# Designing a minibinder for a Nostoc tetratricopeptide protein

The target is a tetratricopeptide protein from Nostoc.

Target sequence: MFLQGHEDWVNSVAFSPDGQRIVSGSNDKTVRLWDVNGQPIGQPFVGHEDWVRSVAFSPDSQRIVSGSDDETIRIWDATTGDCLRVISYKFCAGLNITGVTGLTSAQRIALKLMGAIDNS

Starting binder: SSLLELFDDFYAPVAEVRAQLEDPAELAVLAPMAKRAFTRLARLIPDPELGREAIRIVREVFEESPDLSPEEKLEELRRRMRELFRAADESQ

Co-folded model of the target and the binder:
């Protein structure tokens, strides 16, 4: 039985280490919990601003970690759904490639699409 | 500056996030995100051989190395990409 309740593609699923729950992350920007029969547990975890690409449980099954195209990793309380921590990682934000040699035009374009500054 | 230096700058946010993560589950989430970022980078390289080599590295590390932990995958990705871009710099 596939998980039903997400409003868009599901990108990642994982079982809790204690075997009691399933976590999912979706293009609908939410993280969701399910029992092993695929029934939803509680409300969606909301806070990501773009697609959720990966999810996992902590080894003690008490926390969930998620990674998103919004360039954050979020840590959630698996029981309450509260977001405990936001870690920002912007792969190219703040990277300045203006005047840098050794890059092809396509490499410059890719880096700029990922947030780099090129004022050439 | 060199392709190797630019790769290292592109990788630096991965290293910064990794340094903040202590739990294996958190590292497990970072690895797929790094895979996606480096796949995008590799596909935009106009040199077709360099691009194919970069894509092969991403595939081999993340899809064909089940014995590596997420942390080991990040280390292996960094190592192999640095060698690729060092070699590309030397061929110019």
């Amino acid at each position: 039985m596939f998980l039903q309740g997400h409003e868009d593609w599901v990108n990642s699923v994982a079982f809790s280490p204690d075997g009691q729950r399933i976590v999912s992350g979706s293009n609908d920007k939410t993280v969701r919990l399910w029992d092993v029969n695929g029934q939803p547990i509680g409300q969606p975890f909301v806070g990501h601003e773009d697609w959720v690409r990966s999810v996992a449980f902590s080894p003690d099954s008490q926390r969930i970690v998620s990674g998103s195209d919004d360039e954050t990793i979020r840590i959630w309380d698996a029981t309450t759904g509260d977001c405990l921590r936001v870690i920002s990682y912007k792969f190219c934000a703040g990277l300045n490639i203006t005047g840098v040699t050794g890059l092809t035009s396509a490499q410059r374009i890719a880096l700029k699409l990922m947030g780099a500054i090129d004022n050439s | 500056s060199s392709l190797l230096e630019l790769f290292d700058d592109f990788y630096a946010p991965v290293a910064e996030v990794r340094a903040q993560l202590e739990d294996p589950a958190e590292l497990a989430v970072l690895a797929p995100m790094a895979k996606r970022a480096f796949t995008r980078l590799a596909r935009l390289i106009p040199d077709p051989e360099l691009g194919r080599e970069a894509i092969r590295i991403v595939r081999e590390v993340f899809e064909e190395s089940p014995d590596l932990s997420p942390e080991e995958k990040l280390e292996e990705l960094r190592r192999r990409m640095r060698e690729l871009f060092r070699a590309a710099d030397e061929s110019q």

All structures and binding effects here are model predictions, and experiments might show something different.

## Helix 2 and the target's helical patch

Step 1. What happens when the starting binder takes L3Y in helix 1 and L44Y in helix 2?

Prediction: Binding is stronger, and this design becomes the current lead. Binder L44 reaches only target A110, whereas the tyrosine lies against Q107, A110, L111 and M114. Its broad ring plausibly covers this mostly nonpolar patch better. Position 3 has no steady contact with either side chain, so Y44 is the likelier cause, though neither change is tested alone.

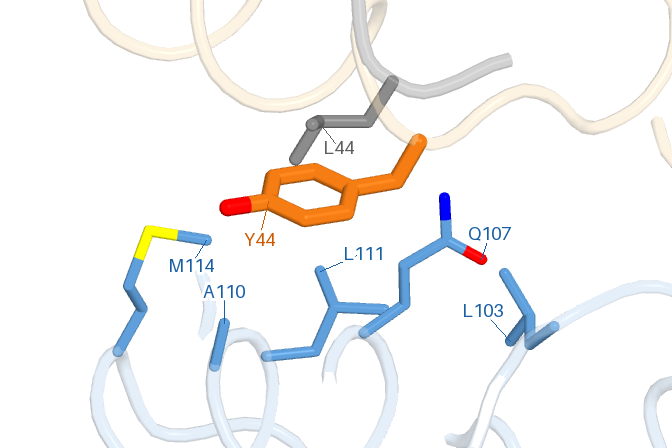
L44Y near target L103, Q107, A110, L111 and M114, with the old binder laid onto the new pose; the old side chain is gray, the new one orange and target residues blue. Throughout, dashed lines are the polar contacts of just the one model drawn; a bond that most other predictions lack is treated as absent in the text.

Step 2. How does the current lead respond to L41F and Y44A, both in helix 2?

Prediction: The pair weakens binding and is set aside. Binder L41 rests on target C92, but phenylalanine finds no steady partner. Alanine at 44 gives up all of the tyrosine's contacts. One side chain may be the wrong shape and the other too short.

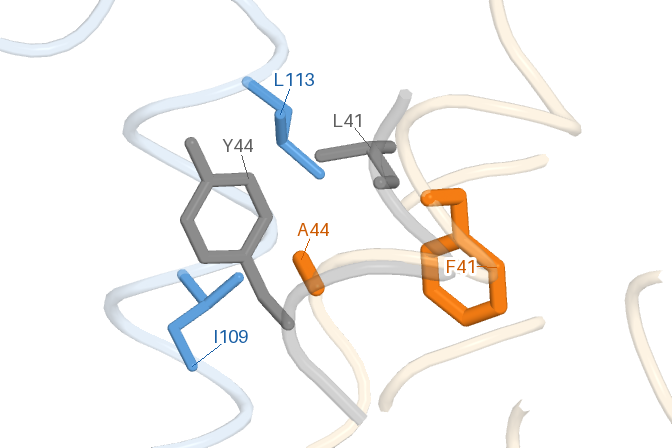
Y44A and L41F near target I109 and L113, with the old binder laid onto the new pose.

## Around target F91 and L95

Step 3. What do F10I and P13L do in helix 1?

Prediction: Binding is much weaker. In the current lead, binder F10 and P13 both meet target F91. The variant cannot be placed reliably on the target, so its contacts are unknown. Losing the packing between two aromatic rings is one possible cause.

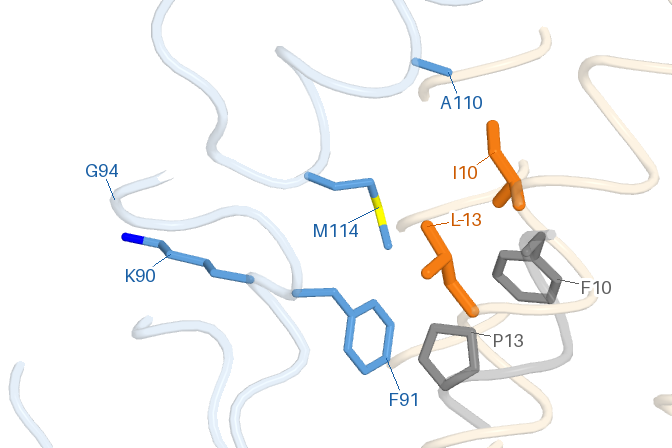
P13L and F10I with target K90, F91, G94, A110 and M114.

Step 4. What comes of A37K together with L41F?

Prediction: Weaker binding results. The binder's lysine still touches target F91, as A37 does, but it brings a charge beside a nonpolar ring. F41 again loses the leucine's contact with target C92. Either change could be responsible.

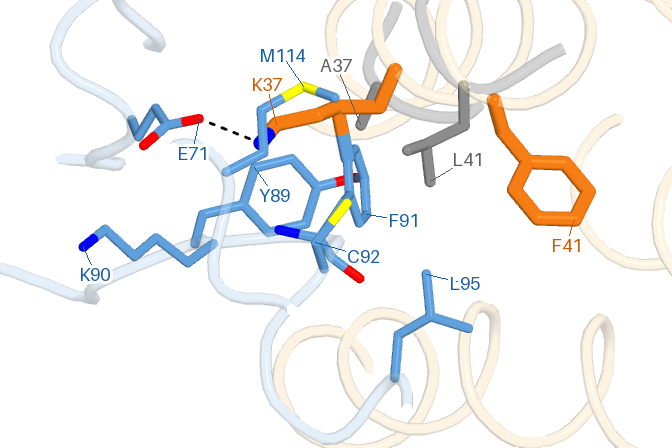
A37K and L41F with target E71, Y89, K90, F91, C92, L95 and M114.

Step 5. What if L41F is paired with L6A in helix 1?

Prediction: Binding weakens sharply, and no dependable pose emerges. Binder L6 nestles against target L95, I97 and V100, while L41 covers neighboring C92. Alanine is probably too short to fill that greasy site, and both changes may disturb the same target loop.

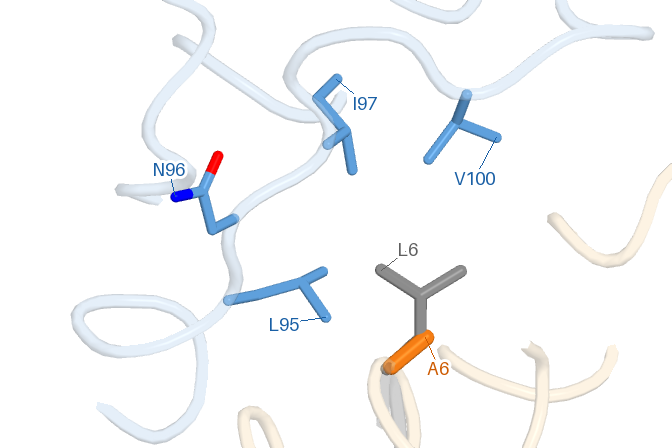
L6A by target L95, N96, I97 and V100, with the variant laid onto the earlier design's pose.

Step 6. How do L6E and Q20D, both in helix 1, affect binding?

Prediction: It is far weaker, with the binder's placement uncertain. Glutamate would put a charge where leucine meets target L95, I97 and V100, which is usually costly. Binder Q20 only grazes target R85 and I87, so position 6 is the stronger suspect.

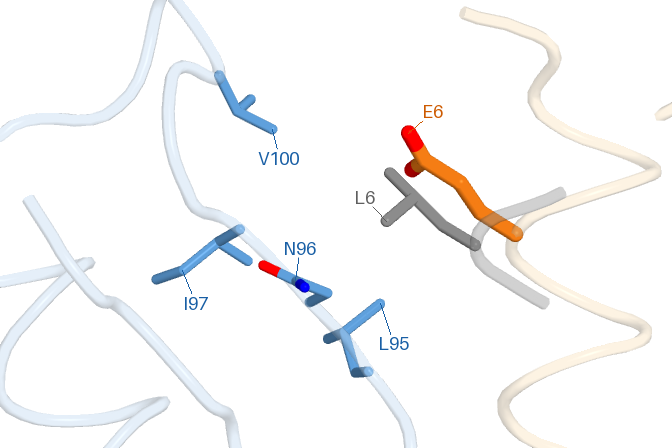
L6E with target L95, N96, I97 and V100.

Step 7. What follows from F10Y in helix 1 and R36H in helix 2?

Prediction: Binding drops a long way, leaving no trustworthy pose. Tyrosine adds a polar hydroxyl to the ring that contacts target F91. Binder R36 lies against the like-charged target R53 but also forms a salt bridge with target D69, which a shorter, mostly neutral histidine is unlikely to keep. The two effects cannot be separated.

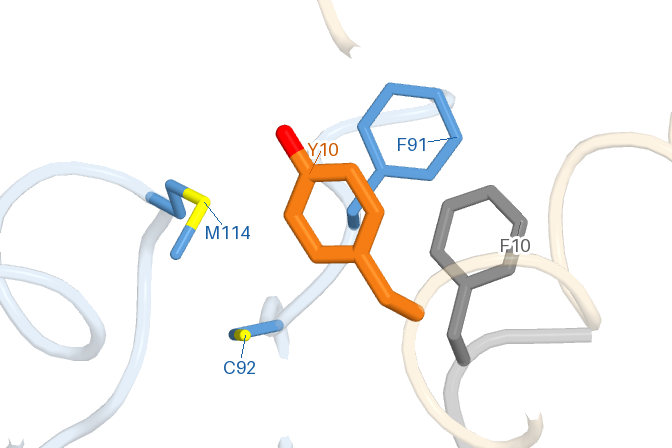
F10Y with target F91, C92 and M114.

Step 8. What is the effect of P13L with P32E in helix 2?

Prediction: Binding is much stronger, making this the current lead. Leucine keeps the proline's contact with target F91, and glutamate settles against target S54, which P32 only brushes. Binder A25 gains target A56, while binder D9 leaves target G94 and L95.

These small shifts hardly explain so large a gain. Proline lacks a backbone NH for helical hydrogen bonding, so replacing two of them may steady the helices. P13L is also part of step 3, which suggests that F10I is the problem there or that P32E supplies the benefit here.

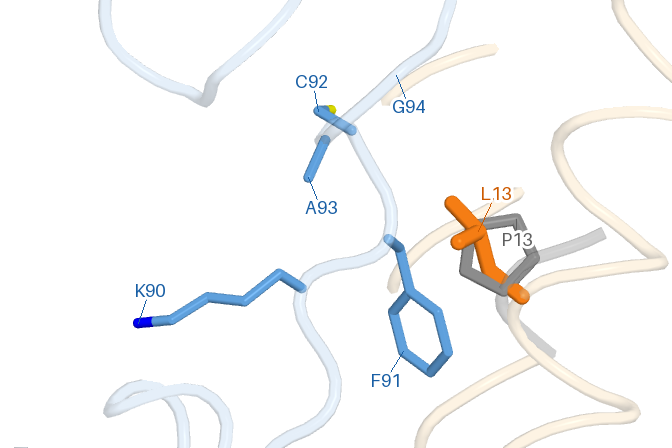
P13L with target K90, F91, C92, A93 and G94.

## From target N96 to M114

Step 9. How does the current lead fare with L6A and Y44A?

Prediction: It binds much more weakly. Binder L6 now rests on target N96, and Y44 still spans target Q107, A110, L111 and M114. Neither alanine holds a steady contact. Binder R36 regains a salt bridge with target D69, apparently too little to offset the lost packing.

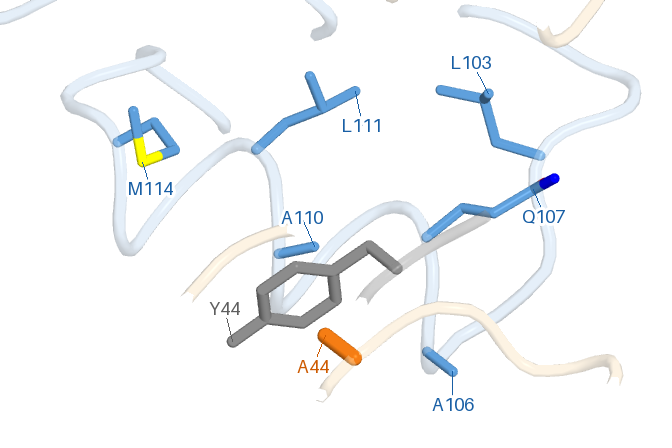
Y44A with target L103, A106, Q107, A110, L111 and M114.

Step 10. What about L6A with E16F, also in helix 1?

Prediction: There is a large loss of binding. Binder E16 has no steady partner, and phenylalanine there reaches target F91. However, position 6 lets go of target N96, binder Y44 loses target M114, and binder P46 loses target L103. An added aromatic contact does not guarantee a better interface overall.

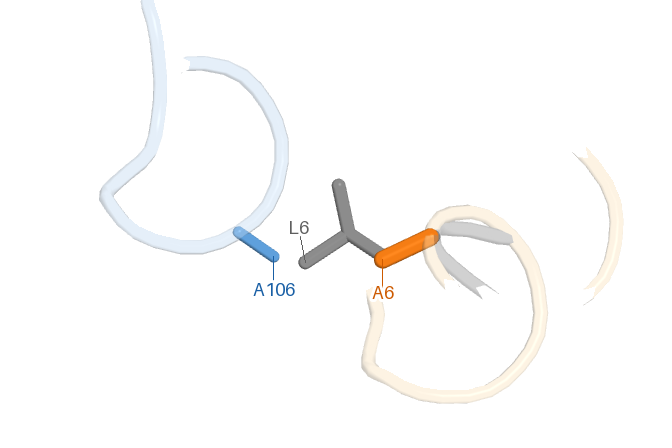
L6A near target A106, with the old binder laid onto the new pose.

Step 11. What do L6A and L41F do on the current lead?

Prediction: Binding is weaker, though the drop is smaller than for the same pair in step 5. Alanine again misses target N96. Binder L41 now touches target C92 and L95, and phenylalanine trades both for target A110. The rigid ring may not fit where the branched leucine does.

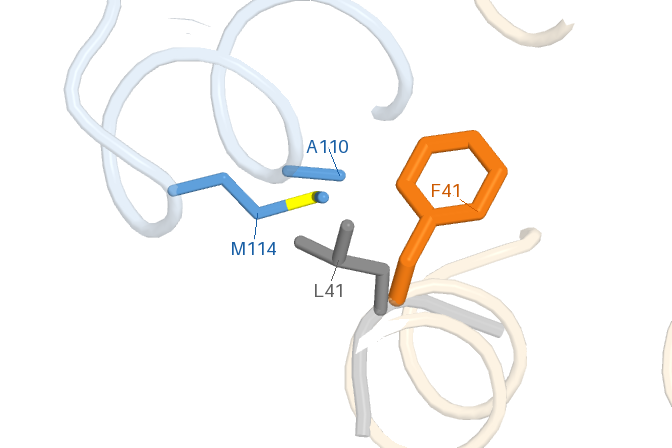
L41F near target A110 and M114, with the old binder laid onto the new pose.

Step 12. What happens when E16F accompanies Y44A?

Prediction: Binding is far weaker, and the binder shifts on the target. F16 meets target F91, but binder F10 and V14 lose that ring, and binder M33 leaves target Y89. A44 touches only target I109. The new phenylalanine may compete for F91 while the loss of tyrosine frees the binder to slide.

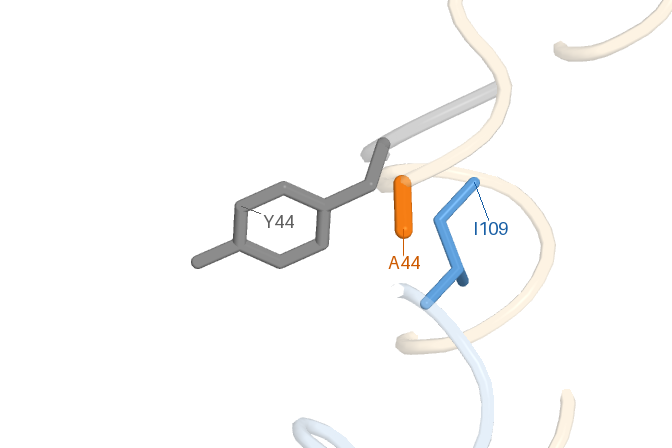
Y44A near target I109, with the old binder laid onto the new pose.

Step 13. How do L41F and Y44A, the pair from step 2, behave in this background?

Prediction: They weaken binding greatly. Neither new side chain keeps a steady contact, so the binder gives up target C92 and L95 at position 41 and the helical patch at 44. Gains between binder V29 and target V55, and between binder R36 and target D69, do not appear to compensate.

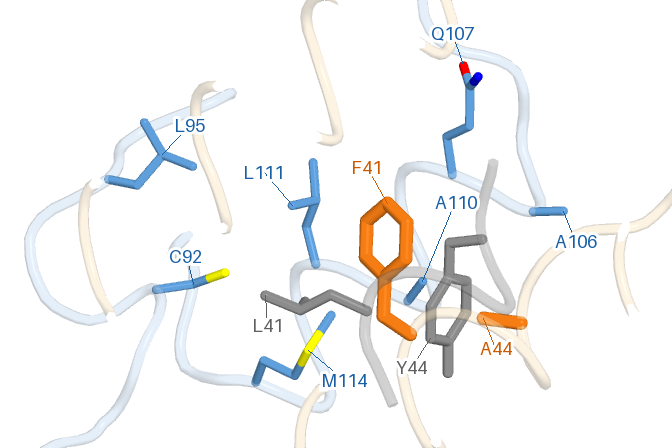
Y44A and L41F with target C92, L95, A106, Q107, A110, L111 and M114.

Step 14. What does combining E16F and L41F do?

Prediction: Much weaker binding comes with a shifted pose. Binder F16 lands on target F91, and position 41 moves from target C92 and L95 to L113. As in step 12, binder F10 and V14 lose target F91, and binder M33 loses target Y89. This happens with Y44 retained, pointing to the shared E16F as a possible cause, although step 10 includes it without such a shift.

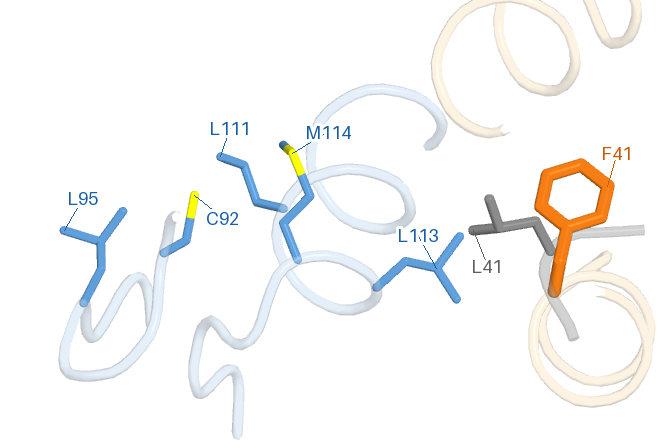
L41F with target C92, L95, L111, L113 and M114.

## Along the target's strands

Step 15. How do E26Q and M33K in helix 2 play out?

Prediction: Binding is far weaker, and the variant has no reliable pose. Binder E26 lies on target V65 and I75, and glutamine keeps its shape while removing its charge. Binder M33 fits among target R53, G67, S68 and Y89. Lysine there would bring a positive charge into a packed site near an arginine, making it the likelier culprit.

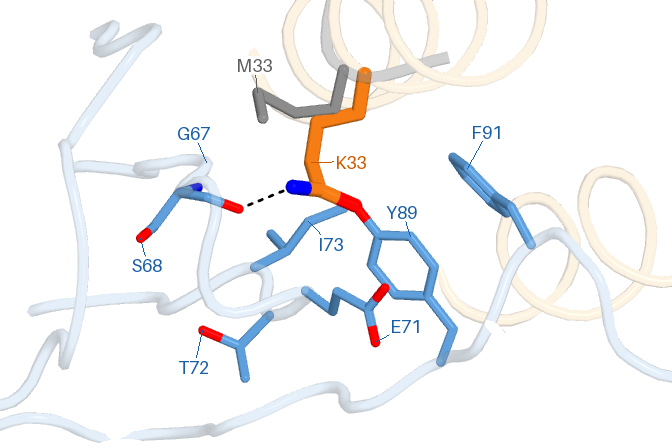
M33K with target G67, S68, E71, T72, I73, Y89 and F91.

Step 16. What results from L13A in helix 1 and L30M in helix 2?

Prediction: Binding grows stronger, and the design becomes the current lead. Alanine still touches target F91, and methionine keeps the leucine's contact with target I73. Binder V17 and A34 also reach target F91, and binder R40 meets target M114, although Y44 loses M114 and A25 loses target A56. A smaller residue at 13 and a more flexible one at 30 may let both helices close around F91.

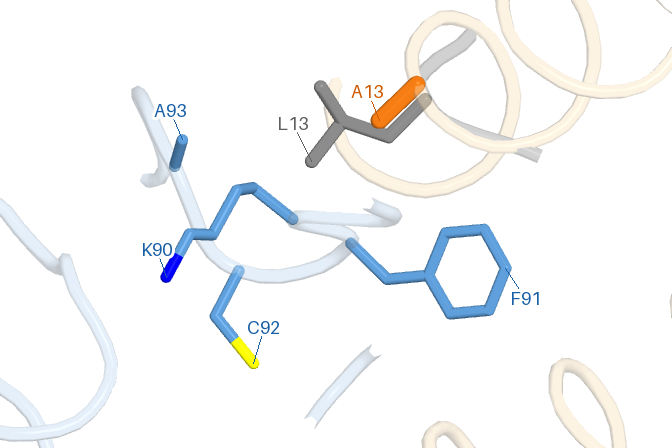
L13A with target K90, F91, C92 and A93.

## The whole interface

The best design comes from step 16 and carries L3Y, P13A, L30M, P32E and L44Y. Its interface is modelled with confidence, and its predicted binding is much stronger than that of the starting binder.

Final binder: SSYLELFDDFYAAVAEVRAQLEDPAELAVMAEMAKRAFTRLARYIPDPELGREAIRIVREVFEESPDLSPEEKLEELRRRMRELFRAADESQ

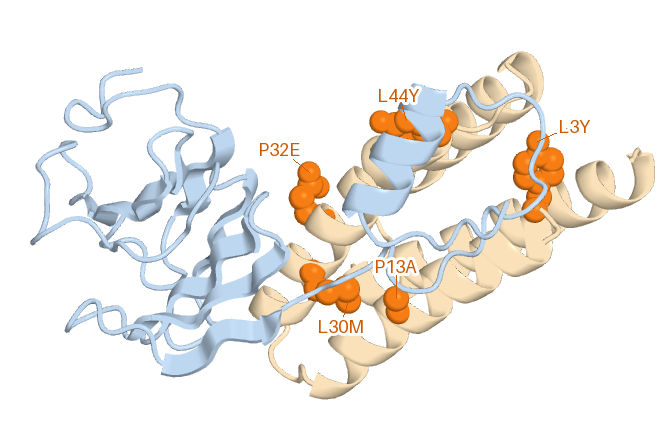
The whole final complex, with the target pale blue, the binder pale orange and side chains that differ from the start shown as orange spheres.

What does this target want from a binder? Because every step pairs two changes, individual preferences are inferences. The predictions favor a nonpolar cradle for target F91, built from binder F10, A13, V14, V17, A34 and A37, with phenylalanine at 10 and alanine or leucine at 13. They also favor a broad tyrosine at 44 for the target's helical patch, leucine at 41 for target C92 and L95, and leucine at 6 beside target N96.

Along the target's strands, the favored design keeps binder E26 on V65 and I75, binder V29 and M30 on I73, binder E32 on S54, and an uncharged, flexible methionine at 33 against Y89.

The predictions argue against shrinking binder positions 6 or 44 to alanine, placing phenylalanine at 16 or 41, replacing F10 with isoleucine or tyrosine, and introducing charge at 6, 33 or 37.